Researcher: The target is a DUF6922 domain-containing protein: MKKLRNSSQKPNLHPKFFWDTDIDKLDWQKAYLAVIARIIERGGQDEIDEIVYFYGYKKVIKAIRDEIHFLPDYAIDDALKFFPELEKEKMHCYLNRKDKPYHWI

The starting antibody Fv, numbered sequentially along each chain, is: VH: EVQLVQSGAEVKKPGESLKISCKGSGYSFTDYVIAWVRQMPGKGLEWMGMIFIESSTTRYSPSFQGQVTISADKSITTAYLQWSSLKASDTAMYYCARAPSPRHYYLDYWGQGTLVTVSS VL: DIVMTQTPLSSPVTLGQPASISCRSSQSPDRRRRGYGLSWLQQRPGQPPRLLIYKLSNRASGVPDRFSGSGAGTDFTLKISRVEAEDVGVYYCMQAYGALLTFGGGTKVEIK

The predicted pose of the binder on its target:
Amino acid sequence: MKKLRNSSQKPNLHPKFFWDTDIDKLDWQKAYLAVIARIIERGGQDEIDEIVYFYGYKKVIKAIRDEIHFLPDYAIDDALKFFPELEKEKMHCYLNRKDKPYHWI
Amino acid sequence: EVQLVQSGAEVKKPGESLKISCKGSGYSFTDYVIAWVRQMPGKGLEWMGMIFIESSTTRYSPSFQGQVTISADKSITTAYLQWSSLKASDTAMYYCARAPSPRHYYLDYWGQGTLVTVSS
Amino acid sequence: DIVMTQTPLSSPVTLGQPASISCRSSQSPDRRRRGYGLSWLQQRPGQPPRLLIYKLSNRASGVPDRFSGSGAGTDFTLKISRVEAEDVGVYYCMQAYGALLTFGGGTKVEIK
């Protein structure tokens, strides 16, 4: 029971990243897209390591590549640095941006 | 015990093709990255590129893009470095090395090296 | 292009004395990843490289505590508190920036 409680309840993330959310009521497994996107945008390497530990590498990669619909340009660039296996040209959040003029942002 | 065992030394002529190998054992091969590093005689280390084994995604140093091909065969836990046409300037020691995961920033285990000599 | 510049090129040291090796990156690290891409390697004569320090200051398994890494910004240091005979070799810093890995030019440590 101890190992399951330690790894399956919630990620070890500082509440400061979730200022707009009641973190005591958050379903961390169901909200994984929002959590991953938030940490890509605002976290450091420790927080990136934590979401990979909590969700698993394959789930995090799939989320960034296939499921997150929008990240700002700087967060796309940072995702590529945190996850060197990612290819910008295969990321849904980047492909959605290709149709918009860059001066817009 | 983690090991990376490389293929033996090669003596080749300019224009010949070559494929050298790096066999990993003692760990879950597909969970890791294999990098290739060149060391010319009496010189330092140069990163050539890497392969993310699970996805087969490759990344090349700009200096080596188009000069070599990196590949892997997951079924025999082996990574490869190959040239379609060797040059005398390819004479060097070639190392394979492992990164601990697909997003790690260091090379924790190294092969013994493969000496490639290219001369007419 | 990221360039890693090591100094000195050669560091002759008396046994039991400290050695200090510097590495400078041409590009500032991302503030969110400070030092996480910085490692140090040792290459003894006739041997393949060996990991000494990863993520700026973490010693790899089996590395004696006389080796320590530190740094900030673009400036990084490997220290050997008391050099032993087996410490002879060439030391390389390495910076990972995304998927791009870059080595320093190397610093030869030798006993005088």

Modeller: Every structure and binding outcome here is computed, not measured.

Researcher: The first trial changes VH glutamate 54 to arginine, VH tyrosine 105 to tryptophan, VL arginine 33 to phenylalanine and VL lysine 55 to arginine. In that order, the originals form a salt bridge with target Lys58, hydrogen-bond to Gln45, lie against Lys81 and Phe82, and graze Asp49. Good idea or bad idea for binding?

Modeller: Bad idea; predicted binding drops, so the start remains our template. The variant has no reliable pose. Placing arginine near target Lys58 may cause repulsion, but any of the swaps could contribute.

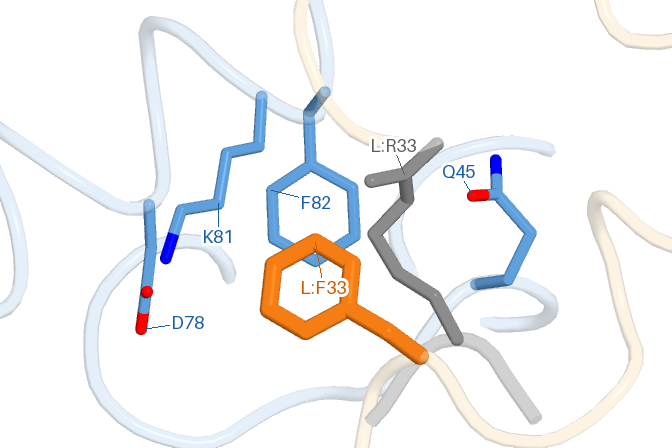
VL arginine 33 to phenylalanine is shown near target Lys81 and Phe82, with the old side chain gray, the new one orange and target residues blue. In every panel, a dashed line is a polar contact in that particular model; the text follows the consensus of the predictions, so the two can differ.

Researcher: Next come VH phenylalanine 52 to tyrosine, VH arginine 59 to tyrosine, VH tyrosine 105 to tryptophan and VL arginine 32 to glycine. The VH residues meet the target's Pro84 loop and Gln45. VL Arg32 hydrogen-bonds to the target backbone at Ile39, Ile40 and Gly43 and pairs with Asp78. Up, down or flat?

Modeller: Down, by prediction. The new contacts are uncertain, but glycine has no side chain to replace arginine's bonds, a plausible cost.

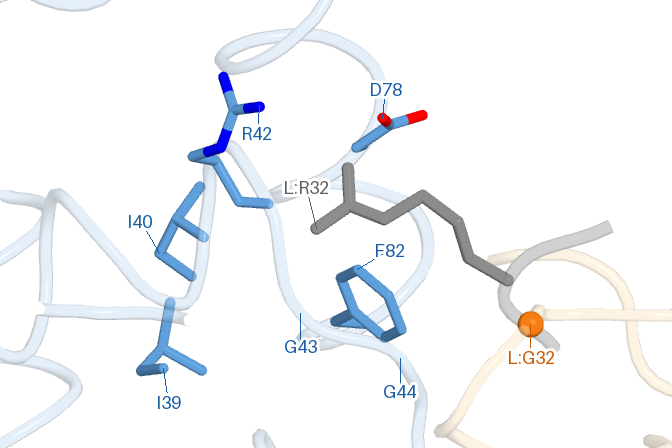
VL arginine 32 to glycine is overlaid on the template's pose near target Ile39, Ile40, Gly43 and Asp78.

Researcher: VH Arg59 bonds to the backbone of target Pro84 and Leu86, while VL Arg33 rests on target Lys81 and Phe82. Do VH arginine 59 to tyrosine and VL arginine 33 to glutamine make the association less stable?

Modeller: Yes, it is modelled as less stable. No dependable pose emerges, so contacts cannot tell us why.

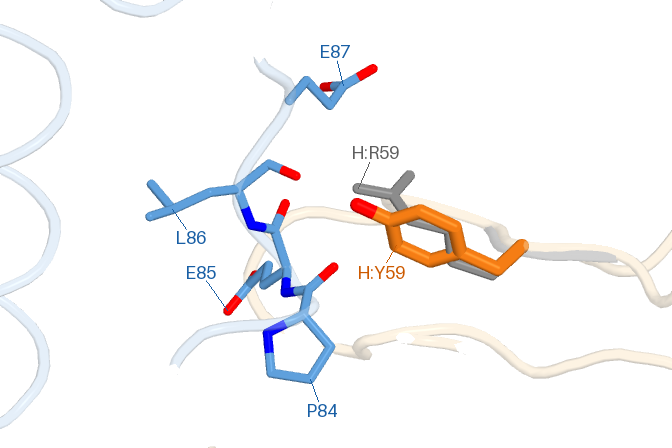
VH arginine 59 to tyrosine is overlaid on the template's pose beside target Pro84 through Glu87.

Researcher: Take VH serine 55 to threonine with, in VL, arginine 33 to leucine, tyrosine 36 to glutamine and tyrosine 97 to aspartate. The originals respectively bond to target Glu85, cover Lys81 and Phe82, contact Gln45 and Asp46, and brush Lys81. Good idea or bad?

Modeller: Bad; computed binding falls. The binder's placement is unclear, though removing two aromatic rings may sacrifice useful surface.

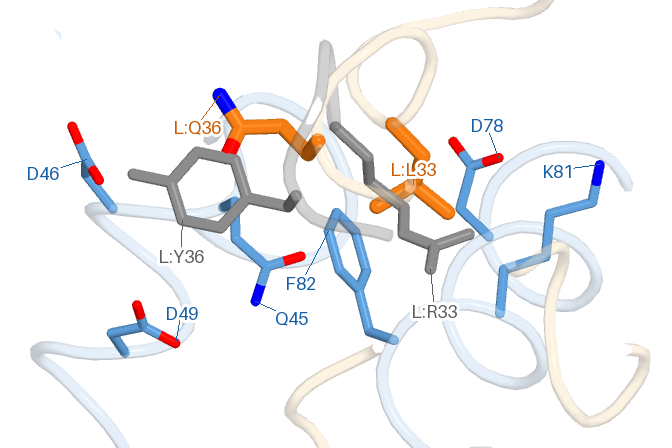
VL arginine 33 to leucine and tyrosine 36 to glutamine appear with target Gln45, Asp46, Lys81 and Phe82.

Researcher: What about VH arginine 59 to valine and VH tyrosine 105 to asparagine, replacing hydrogen-bond partners of the target's Pro84 loop and Gln45? Up, down or flat?

Modeller: Down in the prediction, leaving the template unchanged. The pose is again unresolved; perhaps these shorter side chains cannot reach the target.

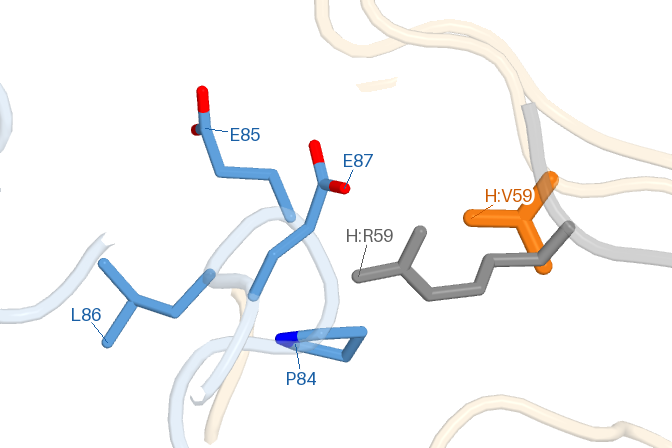
VH arginine 59 to valine is drawn beside target Pro84 through Glu87.

Researcher: VH Arg103, in CDR-H3, forms a salt bridge with target Asp49, and VL Gly98 skims target Lys81 and Pro84. Do VH arginine 103 to isoleucine and VL glycine 98 to alanine destabilize the association?

Modeller: No, it is predicted to become far more stable, and this is the new template. VH Ile103 nestles against target Val52, Tyr57 and Phe83, while VL Ala98 meets target Lys81. VH His104 takes over target Asp49 and Gln45, as VH Tyr105 leaves the latter. Covering a hydrophobic patch while the aspartate keeps a partner probably helps, though neither swap is tested alone.

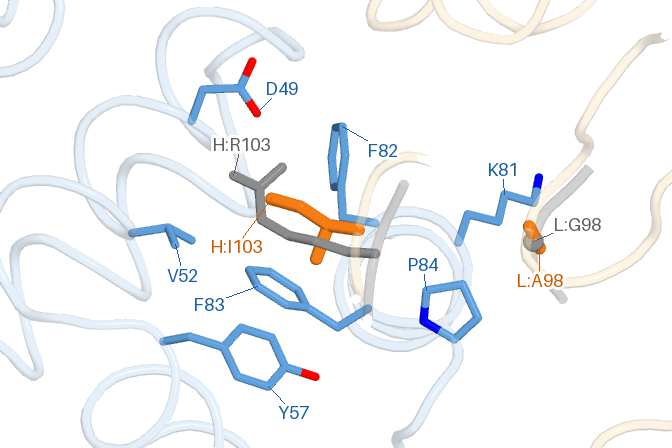
VH arginine 103 to isoleucine and VL glycine 98 to alanine appear with target Asp49, Val52, Tyr57, Lys81 and Phe83.

Researcher: Now VL arginine 32 to tryptophan joins, in VH, phenylalanine 52 to asparagine, arginine 59 to methionine and proline 102 to valine. VL Arg32 holds target Asp78 and nearby backbone; the VH residues touch target Glu85, its surrounding loop and Tyr57. Good idea or bad?

Modeller: Bad; predicted binding drops steeply, with no trustworthy pose. Bulky, neutral tryptophan probably cannot reproduce arginine's network of bonds, although the other swaps may matter too.

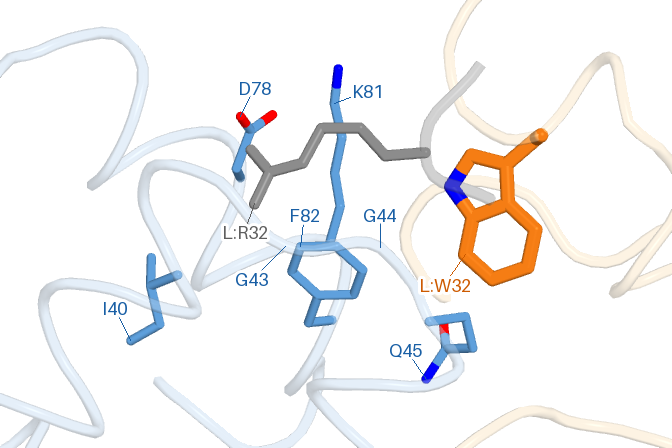
VL arginine 32 to tryptophan is overlaid on the template's pose near target Ile40, Gly43, Asp78 and Phe82.

Researcher: Another trial combines VH phenylalanine 52 to asparagine, VH arginine 59 to tyrosine, VL alanine 98 to lysine and VL alanine 99 to phenylalanine. The VH pair contacts the loop around target Glu85, and the alanines touch target Lys81 and Pro84. Up, down or flat?

Modeller: Far down, as computed. Without a settled pose, I can only suggest that the larger VL residues crowd the interface, or that lysine repels target Lys81.

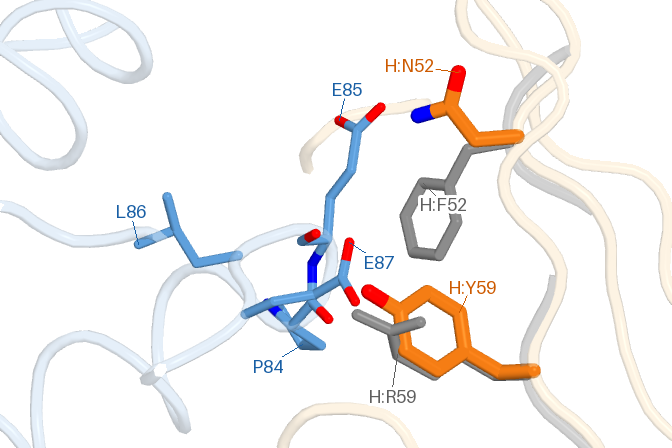
VH arginine 59 to tyrosine and phenylalanine 52 to asparagine are overlaid on the template's pose beside target Pro84 through Glu87.

Researcher: VH Ile103 covers target Val52, Tyr57 and Phe83, and VH Tyr105 now leans on target Pro84. Do VH isoleucine 103 to valine and tyrosine 105 to leucine make the complex less stable?

Modeller: No, modelled stability rises, and both swaps enter the template. Valine keeps target Tyr57 and Phe83 but loses Val52; leucine keeps target Pro84. Leucine may fit more comfortably, but the contacts do not explain the gain.

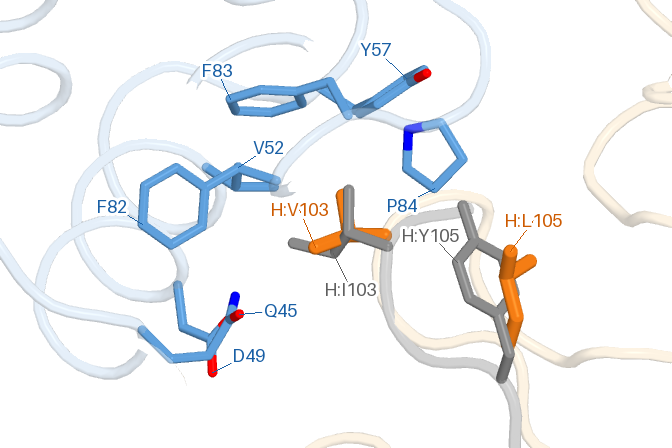
VH isoleucine 103 to valine and tyrosine 105 to leucine appear with target Val52, Tyr57, Phe83 and Pro84.

Researcher: Consider VH leucine 105 to valine, against target Pro84, with VL arginine 33 to glutamine. That arginine currently bonds to target Gln45 and the Lys81 backbone and rests on Phe82. Good idea or bad?

Modeller: Bad; expected affinity falls. Both replacements only graze the target, and VL Tyr97 loses its bond to target Lys81. Shorter reach seems to cost more than a new salt bridge between VL Arg34 and target Asp46 returns.

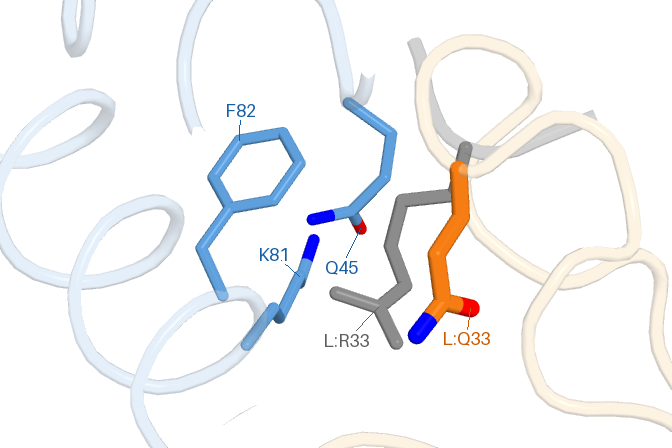
VL arginine 33 to glutamine is shown with target Gln45, Lys81 and Phe82.

Researcher: Next are VH valine 103 to tyrosine, histidine 104 to arginine and leucine 105 to tyrosine, plus VL alanine 98 to glycine. The originals respectively contact target Tyr57 and Phe83, Gln45 and Asp49, Pro84, and Lys81. Up, down or flat?

Modeller: Sharply down, by prediction. Both tyrosines still make contact, and VH Arg104 pairs with target Asp49 but gives up Gln45. VL Gly98 and Tyr97 lose their grip on target Lys81. Three enlarged neighbours may strain CDR-H3 while VL loosens.

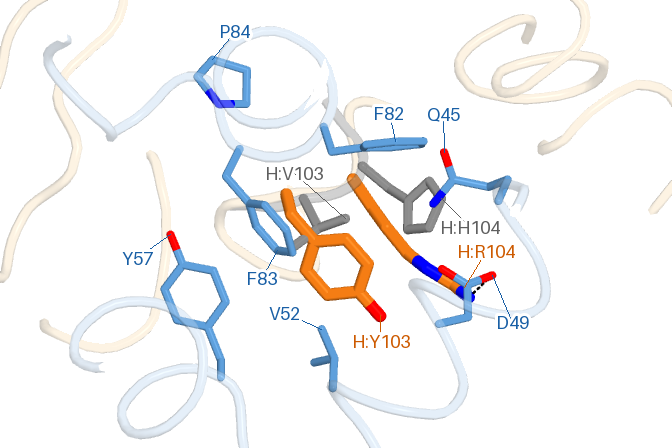
VH valine 103 to tyrosine and histidine 104 to arginine appear with target Gln45, Asp49, Tyr57 and Phe83.

Researcher: VH Arg59 bonds to the target backbone from Pro84 to Leu86, and VL Arg33 to target Gln45 and Lys81. Do VH arginine 59 to methionine and VL arginine 33 to leucine weaken the association?

Modeller: No, computed stability is about the same, so the template stays. VH Met59 and Thr57 lie against target Glu85, and VL Leu33 against target Lys81 and Phe82, though VL Ala98 loses contact. VL Asp30 and Arg34 gain salt bridges to target Lys81 and Asp46. Those bridges and the new packing may offset the lost hydrogen bonds.

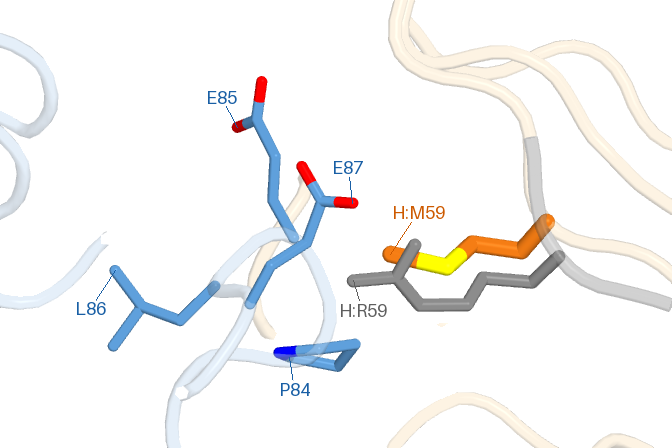
VH arginine 59 to methionine is drawn beside target Pro84 through Glu87.

Researcher: Try VH valine 103 to isoleucine with, in VL, aspartate 30 to proline, tyrosine 36 to aspartate and tyrosine 97 to phenylalanine. The originals respectively touch target Tyr57 and Phe83, sit near Asp78, bond to Asp46, and bond to Lys81. Good idea or bad?

Modeller: Good idea; predicted affinity rises, and all four join the template. VH Ile103 regains target Val52, VL Pro30 meets target Lys81, and VL Arg34 pairs with target Asp46. Both tyrosine hydrogen bonds disappear, though VL Asp36 still touches target Gln45. Fuller packing and relief of repulsion near target Asp78 may outweigh those losses, but no single swap can claim the credit.

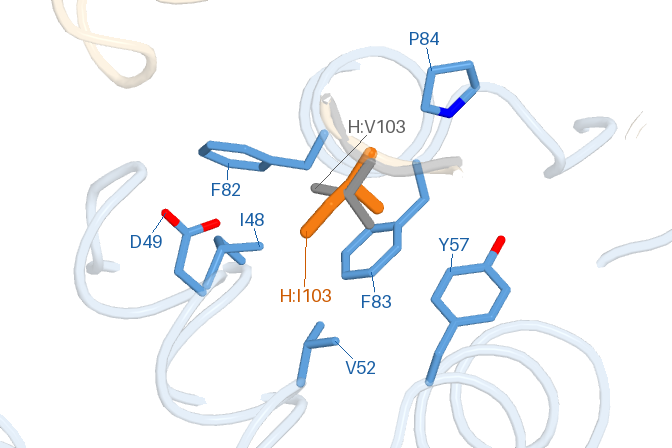
VH valine 103 to isoleucine is shown with target Val52, Tyr57 and Phe83.

Researcher: VH Pro102 rests on target Tyr57, while VH Tyr106 has no consistent target contact. With VH proline 102 to valine and tyrosine 106 to arginine, is binding up, down or flat?

Modeller: Down a long way in the model. Valine still meets target Tyr57, and arginine finds no steady partner. Elsewhere, VH Thr57, VL Arg32 and VL Arg33 lose some contact. The local contacts explain little; the original residues may support the shape of CDR-H3.

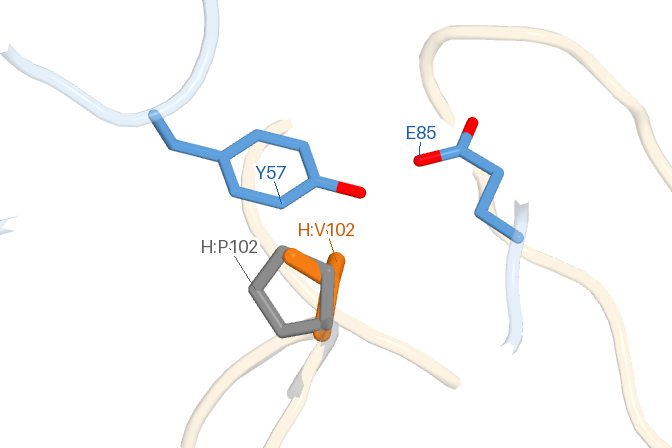
VH proline 102 to valine appears with target Tyr57 and Glu85.

Researcher: Take VH serine 55 to threonine, VH isoleucine 103 to tyrosine, VL arginine 33 to leucine and VL alanine 99 to valine. The originals respectively engage target Glu85, the Val52 patch, Gln45 and Lys81, and Pro84. Is the association less stable?

Modeller: Yes, it is predicted to be much less stable. VH Thr55 keeps its bond, and VH Tyr103 even adds target Ile48 and Asp49. However, VL Leu33 lacks arginine's hydrogen bonds, and VL Val99 leaves target Pro84, only brushing Leu80. Extra bulk may disturb the fit despite the added contacts.

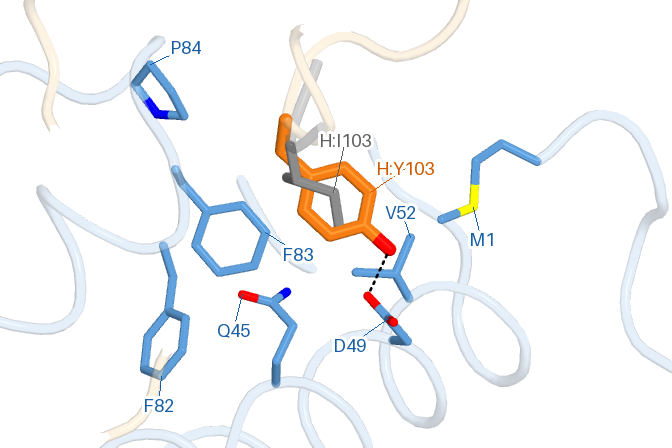
VH isoleucine 103 to tyrosine is shown with target Asp49, Val52 and Phe83.

Researcher: Which design ranks best overall?

Modeller: The template carrying VH Ile103 and Leu105 with VL Pro30, Asp36, Phe97 and Ala98, predicted to bind far better than the start: VH: EVQLVQSGAEVKKPGESLKISCKGSGYSFTDYVIAWVRQMPGKGLEWMGMIFIESSTTRYSPSFQGQVTISADKSITTAYLQWSSLKASDTAMYYCARAPSPIHLYLDYWGQGTLVTVSS VL: DIVMTQTPLSSPVTLGQPASISCRSSQSPPRRRRGDGLSWLQQRPGQPPRLLIYKLSNRASGVPDRFSGSGAGTDFTLKISRVEAEDVGVYYCMQAFAALLTFGGGTKVEIK

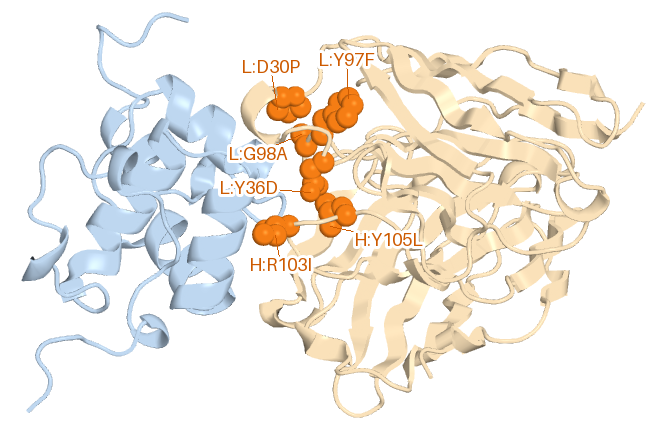
The final complex shows the target pale blue, the binder pale orange and side chains differing from the start as orange spheres.

Researcher: So what does this target want from a binder?

Modeller: The predictions favor a branched aliphatic residue at VH 103 against target Tyr57 and Phe83, histidine at VH 104 for target Gln45 and Asp49, and leucine at VH 105 on target Pro84. They favor arginine at VL 32, joining target Asp78 to the backbone around Ile40, and small alanines at VL 98 and 99. VH Phe52, Ser55 and Arg59 hold the target's Pro84 loop, while VH Glu54 complements target Lys58. Arginine suits VH 59 and VL 33, although methionine and leucine, respectively, are tolerated together.

Since the swaps come in groups, the warnings are tentative: avoid arginine or tyrosine at VH 103, shortening VH Leu105, enlarging those VL alanines, replacing VL Arg32, or disturbing VH Pro102 and Tyr106 together.